# Nanobody substitutions against a barstar family protein

The target is a barstar family protein from Bacillota.

Target sequence: MNRYVLNGTAFTSREAAYSYMQQIFRWPDYVSHNLDALWDMLQDLHGVEIEINEARAIPEQLGDYGLRLLDVFGDLQREEGYSVHIYW

Starting nanobody binder, numbered sequentially along the chain: QVQLQESGGGLVQAGGSLRLSCAASGFTVSDYIMGWYRQAPGKEREFVAAIFRDGFTLYADSVKGRFTISRDNAKNTVYLQMNSLKPEDTAVYYCAAFRVLGGKIYQYWGQGTQVTVSS

Modelled complex:
Amino acid sequence: MNRYVLNGTAFTSREAAYSYMQQIFRWPDYVSHNLDALWDMLQDLHGVEIEINEARAIPEQLGDYGLRLLDVFGDLQREEGYSVHIYW
Amino acid sequence: QVQLQESGGGLVQAGGSLRLSCAASGFTVSDYIMGWYRQAPGKEREFVAAIFRDGFTLYADSVKGRFTISRDNAKNTVYLQMNSLKPEDTAVYYCAAFRVLGGKIYQYWGQGTQVTVSS
């Protein structure tokens, strides 16, 4: 099972957030920077553990978009084969 | 259908307290990020407080230590306890709910309740 660790402090702008996640998850650079594309790419990982450290920084830096972005990961932990840990 | 109904607003003296309620129907409040926003005349709507699905709470700097968001799942209701009120807190307060499901945003707003803080 692959394990991925994200740090919320890296989410300094919408574009920085997607560039960061692209690097961590090794996604192609043509993936659209939106929540729908993020969800689709996360669904394709199957059987992964994701840890988000300093998660409060995400809404602190991105405002409402940060709340929505973080909730994508919250929704993911309901999926079979995923383990998502959010540390504030 | 989906509905958010705020209540508890009114006129209060500076330094006083009010408790706002947001009763939800058509969805379960613990499945959503619930929040409070406010809008004063001539200003943009601003974030006040949110409670995440896991119960973590987040506050705007201007209200930290004075306001408390809470949730009662049995009553499907979210509250905003406002203490040490200032004239600057005068605004229409809106309850909001949102969730991202399958990458899509579902968002609902209440009609708002007026809070007026007098000197």
């Amino acid at each position: 099972m692959n394990r991925y660790v994200l740090n919320g402090t890296a989410f300094t702008s919408r574009e920085a957030a997607y560039s960061y996640m692209q690097q961590i998850f090794r996604w192609p650079d043509y993936v659209s920077h939106n929540l729908d594309a993020l969800w689709d790419m996360l669904q394709d990982l199957h059987g992964v553990e994701i840890e988000i450290n300093e998660a409060r920084a995400i809404p602190e830096q991105l405002g409402d978009y940060g709340l929505r972005l973080l909730d994508v990961f919250g929704d993911l932990q309901r999926e079979e084969g995923y383990s998502v840990h959010i540390y504030w | 259908q989906v509905q958010l109904q705020e209540s508890g607003g009114g006129l209060v003296q500076a330094g006083g307290s009010l408790r706002l309620s947001c009763a939800a129907s058509g969805f379960t409040v613990s499945d959503y990020i619930m929040g409070w926003y406010r809008q004063a005349p001539g200003k943009e709507r601003e974030f006040v407080a949110a409670i995440f699905r896991d119960g973590f709470t987040l506050y705007a700097d201007s209200v930290k230590g004075r306001f408390t968001i809470s949730r009662d799942n049995a009553k499907n209701t979210v509250y905003l306890q406002m203490n040490s009120l200032k004239p600057e807190d005068t605004a229409v307060y809106y309850c909001a709910a949102f969730r991202v499901l399958g990458g899509k945003i579902y968002q609902y707003w209440g009609q708002g309740t007026q809070v007026t803080v007098s000197s």

Every structure here is predicted, and every binding outcome is computed from those structures rather than measured.

## 1. G102->W

Problem: Binder G102, in CDR3, makes a backbone hydrogen bond to target D75. Would G102->W be preferred over the starting baseline for engaging the target?

Solution: No, the baseline is predicted to bind far better. The mutant cannot be placed reliably; tryptophan may be too bulky here.

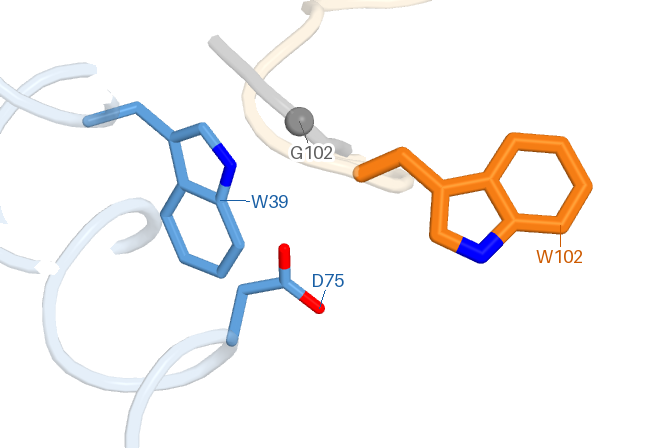
G102->W laid onto the baseline pose near target W39 and D75, with the old residue gray, the new orange and the target's blue. These views use one predicted model apiece and draw its polar contacts as dashes; the text follows the consensus of the predictions, so the two can differ.

## 2. R53->K

Problem: Binder R53, in CDR2, forms a salt bridge with target D71 near the like-charged R78. Does R53->K bind more tightly than the baseline?

Solution: No, far less tightly in the prediction. No dependable pose emerges, but lysine may lack arginine's reach and flat surface.

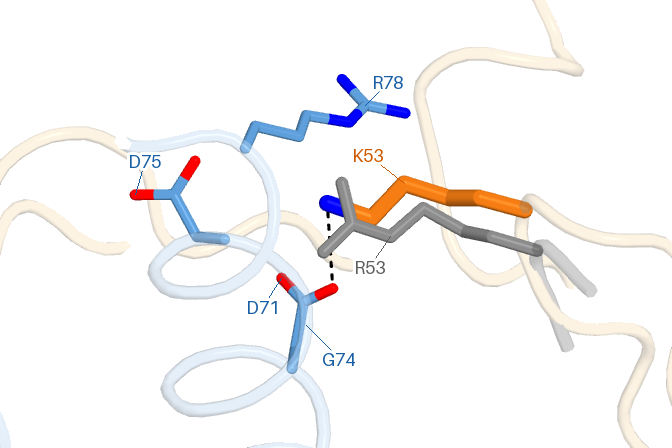
R53->K beside target D71, G74, D75 and R78.

## 3. G102->K

Problem: Binder G102 offers target D75 only a backbone hydrogen bond. Is the effect of G102->K on affinity positive, negative or null?

Solution: Positive and large, as modelled. Lysine keeps the bond and rests against target W39, probably supplying packing that glycine cannot. This becomes the baseline.

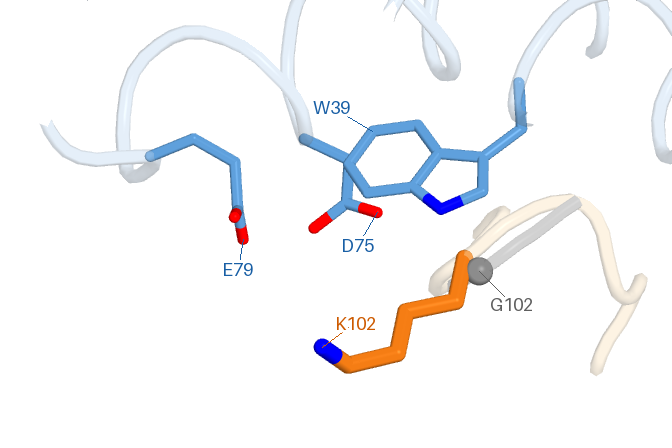
G102->K with target W39, D75 and E79.

## 4. R53->Y and L101->K

Problem: Binder R53 pairs with target D71, while L101 in CDR3 grazes target D75. Do R53->Y and L101->K weaken or strengthen the binder's grip?

Solution: They weaken the predicted grip. Y53 hydrogen-bonds to target D71 and lies against R78, K101 still grazes target D75, and binder F52 loses target L67. Neither substitution can be blamed alone.

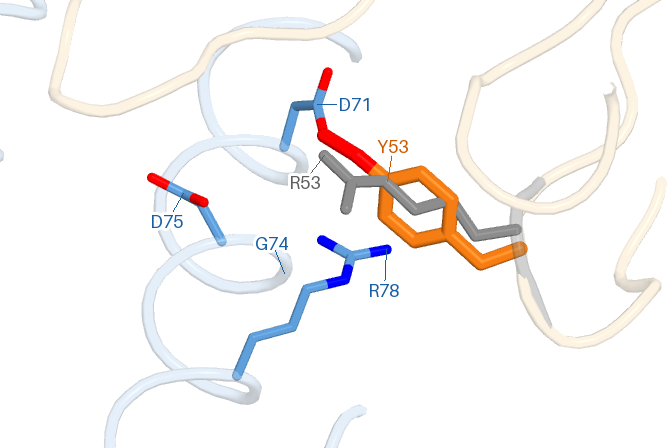
R53->Y near target D71, G74, D75 and R78.

## 5. I33->N and I105->Y

Problem: Binder I33 in CDR1 touches target D71, and I105 in CDR3 touches target L35 and R68. Would I33->N with I105->Y bind more weakly or more strongly?

Solution: Far more weakly, by prediction. Neither new residue holds a stable contact, and binder D54, F56 and F98 each lose a contact, suggesting a shifted pose.

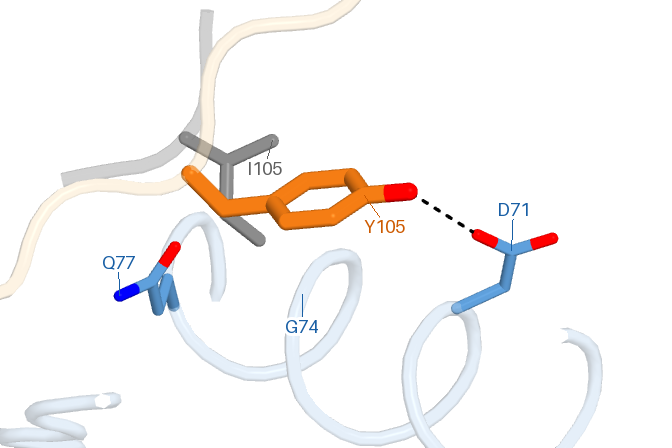
I105->Y near target D71, G74 and Q77, with the old binder laid onto the new pose.

## 6. R53->W and T57->P

Problem: Binder R53 pairs with target D71, while T57, also in CDR2, has no lasting contact. Does the mutant with R53->W and T57->P gain or lose affinity?

Solution: It gains predicted affinity, and both substitutions join the baseline. W53 covers target L70, D71, G74 and I86, and binder D54 gains packing against target W88. Broad ring contact plausibly outweighs the salt bridge, though P57, still without a steady partner, might stiffen the loop.

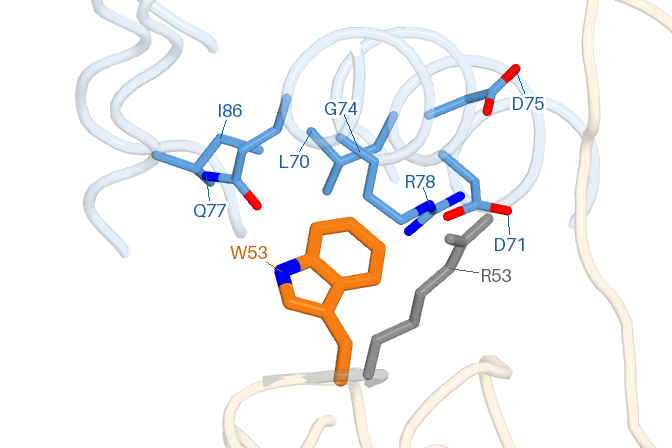
R53->W among target L70, D71, G74, R78 and I86.

## 7. F98->L

Problem: Binder F98, in CDR3, leans on target L67 and R68. Would F98->L be preferred over the baseline?

Solution: Yes, it is predicted to bind better and is carried forward. Leucine keeps both partners, and binder I33 now reaches target L67, although binder V100 and Q107 lose contacts with target V72 and R68, respectively. The smaller side chain may let the target helix settle closer to I33.

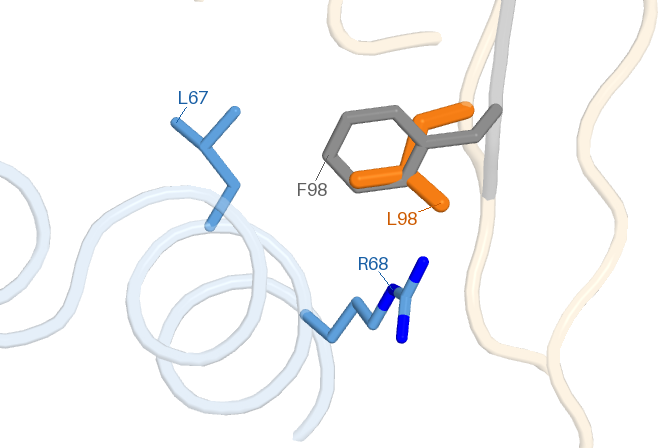
F98->L against target L67 and R68.

## 8. I33->T and K104->R

Problem: Binder I33 contacts target L67 and D71, while K104 in CDR3 brushes target D36. Does I33->T with K104->R bind more tightly?

Solution: No, less tightly as computed. T33 only skims target D71, and R104 has no stable partner. Lost hydrophobic packing is a plausible cause, though the substitutions are not separated.

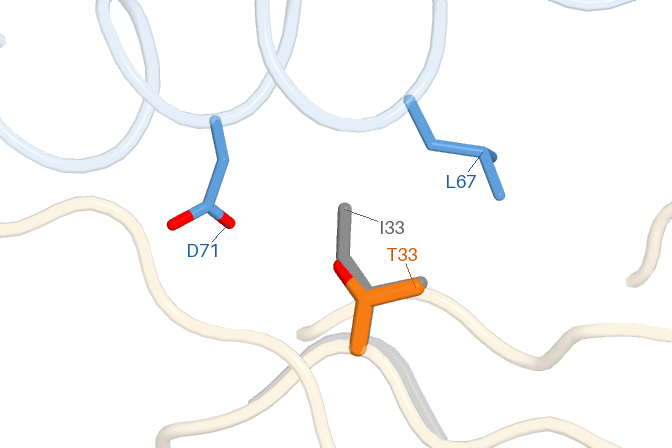
I33->T beside target L67 and D71.

## 9. F56->Y

Problem: Binder F56, in CDR2, lies against target R56 and W88. Is the effect of F56->Y positive, negative or null?

Solution: Essentially null for predicted affinity, so the baseline stays. Tyrosine keeps both contacts, and binder K104 settles against target D36. The shared ring probably does the work.

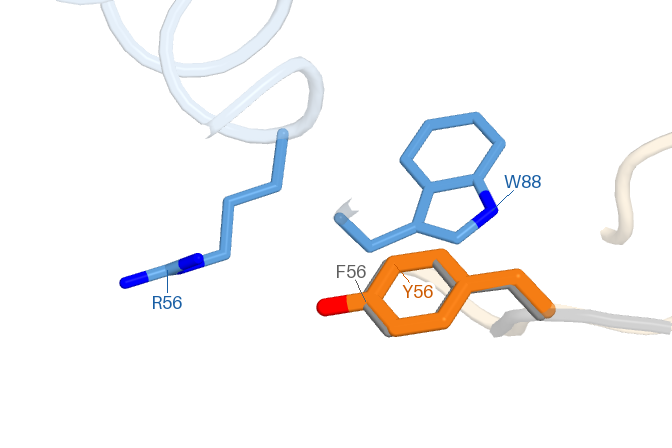
F56->Y with target R56 and W88.

## 10. F56->Y and K102->R

Problem: Binder F56 contacts target R56 and W88; binder K102 contacts target W39 and D75. Do F56->Y and K102->R weaken or strengthen the grip?

Solution: Neither; the modelled grip is essentially unchanged, and the baseline stands. These contacts persist, and R102 adds a salt bridge to target E79, whose benefit may be offset by the cost of shedding water.

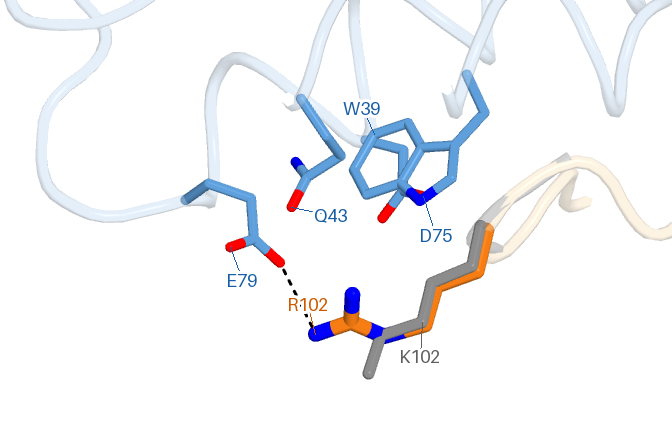
K102->R near target W39, Q43, D75 and E79.

## 11. L58->Y

Problem: Binder L58, in CDR2, rests on target P59 and E60. Would L58->Y bind more weakly or more strongly?

Solution: Probably neither; predicted binding is roughly equal, and leucine stays. Tyrosine keeps the packing and hydrogen-bonds to both residues' backbones. Binder V100 regains target V72 while binder I33 loses target L67, so the changes may cancel.

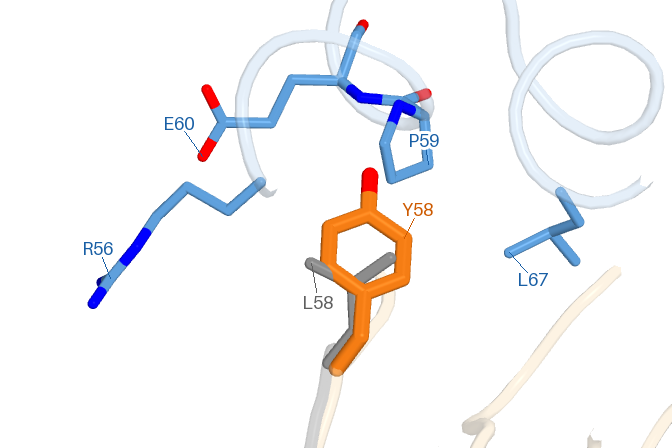
L58->Y beside target R56, P59, E60 and L67.

## 12. I33->S

Problem: Binder I33 sits against target L67 and D71. Does I33->S gain or lose affinity?

Solution: It loses much predicted affinity. Serine hydrogen-bonds to target D71 but gives up the packing, and binder D54, L58 and L98 also lose contacts. Hydrophobic bulk here seems to support the wider interface.

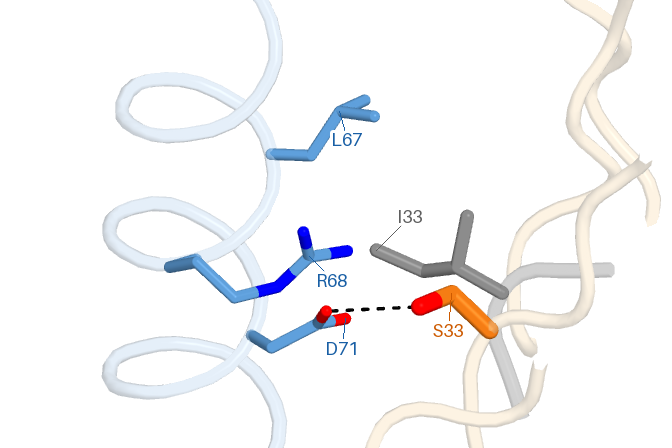
I33->S near target L67, R68 and D71.

## 13. K102->S

Problem: Binder K102 touches target W39 and makes a backbone hydrogen bond to D75. Would K102->S be preferred over the baseline?

Solution: No; neither is predicted to bind better, so lysine remains. Serine preserves both contacts, suggesting that positive charge is unnecessary here.

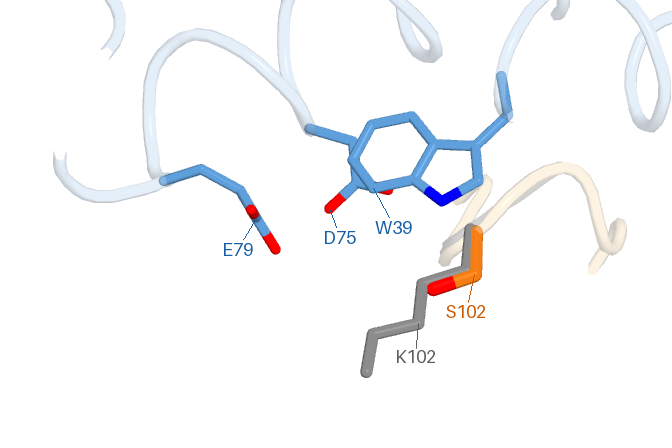
K102->S with target W39, D75 and E79.

## 14. W53->H

Problem: Binder W53 now covers target D71, G74 and I86. Does W53->H bind more tightly?

Solution: No, far less tightly as modelled. Histidine touches and hydrogen-bonds to target D71 but loses G74 and I86, while neighboring contacts rearrange. Its smaller ring probably cannot span the patch, which supports a role for tryptophan in mutant 6.

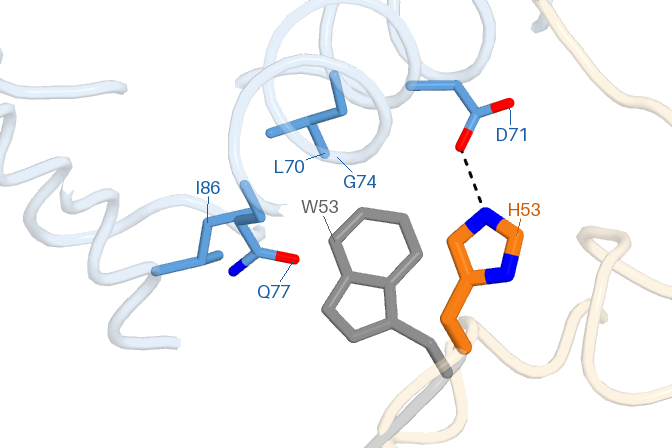
W53->H among target L70, D71, G74, Q77 and I86.

## 15. F56->R and L58->S

Problem: Binder F56 contacts target R56 and W88, and binder L58 contacts target P59 and E60. Is the effect of F56->R with L58->S positive, negative or null?

Solution: Strongly negative for predicted affinity. There is no trustworthy pose, so lost packing and repulsion from target R56 are only possible explanations.

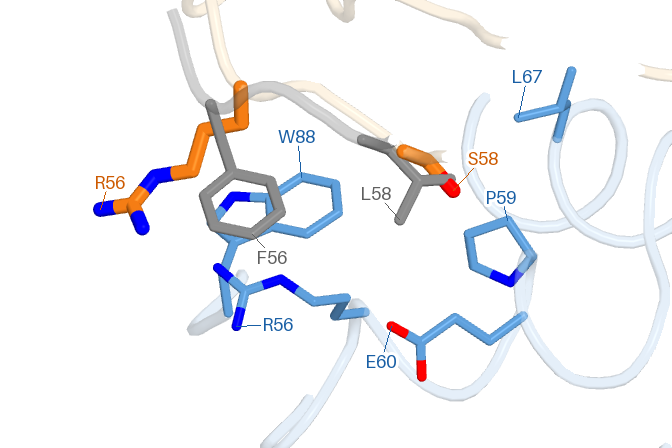
F56->R and L58->S near target R56, P59, E60 and W88.

## 16. D54->T and R99->L

Problem: Binder D54 in CDR2 touches and hydrogen-bonds to target W88, while R99 in CDR3 sits near the like-charged target R78. Do D54->T and R99->L weaken or strengthen the grip?

Solution: They greatly weaken the predicted grip. T54 keeps only the hydrogen bond, and L99 grazes target D71. Despite new hydrogen bonds elsewhere, binder W53, L58 and V100 each lose some packing, which may outweigh any relief from repulsion.

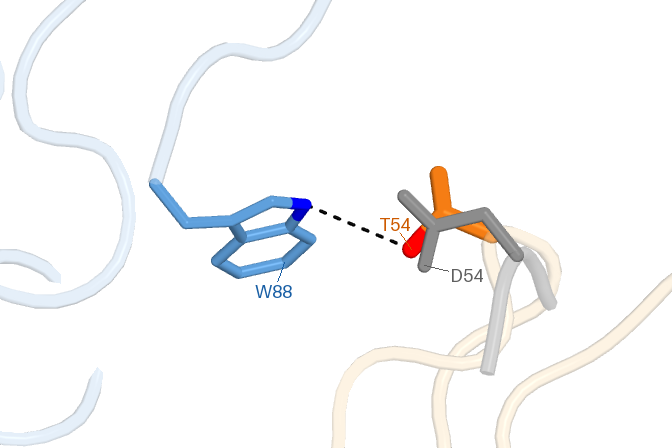
D54->T beside target W88.

## 17. L98->M

Problem: Binder L98 lies against target L67 and R68. Would L98->M bind more weakly or more strongly?

Solution: Probably neither; computed binding is roughly equal, and leucine stays. Methionine keeps both contacts, suggesting that either medium-sized hydrophobic side chain fits.

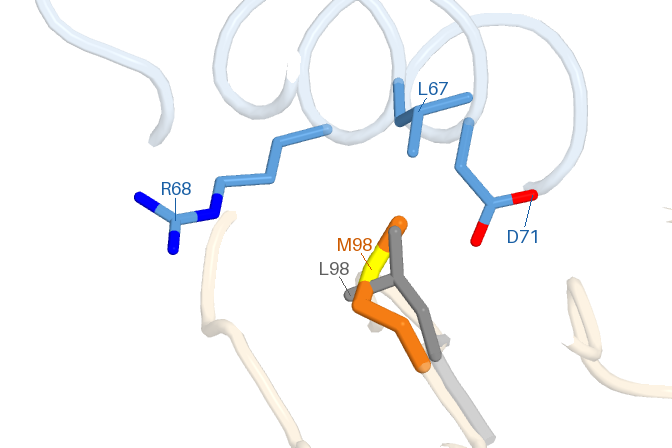
L98->M near target L67, R68 and D71.

## What the predictions favor

The best design carries G102->K, R53->W, T57->P and F98->L, and is predicted to bind far better than the start.

Final sequence: QVQLQESGGGLVQAGGSLRLSCAASGFTVSDYIMGWYRQAPGKEREFVAAIFWDGFPLYADSVKGRFTISRDNAKNTVYLQMNSLKPEDTAVYYCAALRVLKGKIYQYWGQGTQVTVSS

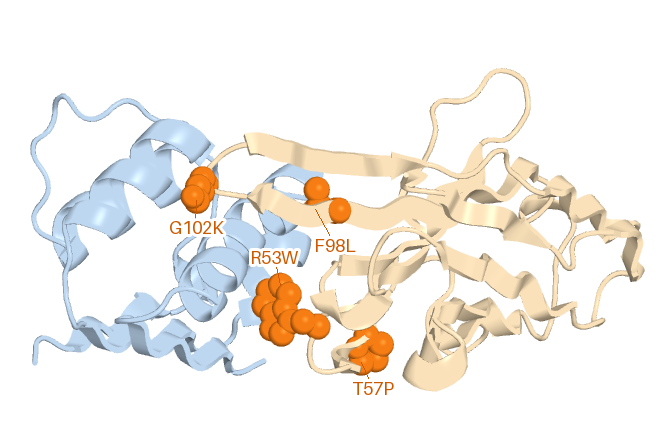
The final complex, with the target pale blue, the binder pale orange and side chains that differ from the start as orange spheres.

The predictions favor hydrophobic packing along the target helix around L67 and D71. On the binder, that means isoleucine at 33, tryptophan at 53, and leucine or methionine rather than phenylalanine at 98, supported by V100, I105 and framework Y37. Binder F52, D54 and either phenylalanine or tyrosine at 56 meet target W88. Binder position 58 accepts leucine or tyrosine, and 102 can meet target W39 with lysine, arginine or serine.

The predictions disfavor small polar residues at binder position 33, lysine or histidine at 53, and glycine or tryptophan at 102. F56->R with L58->S and D54->T with R99->L also fare poorly as pairs. Across these mutants, added hydrogen bonds or salt bridges bring no clear predicted gain and do not make up for lost packing.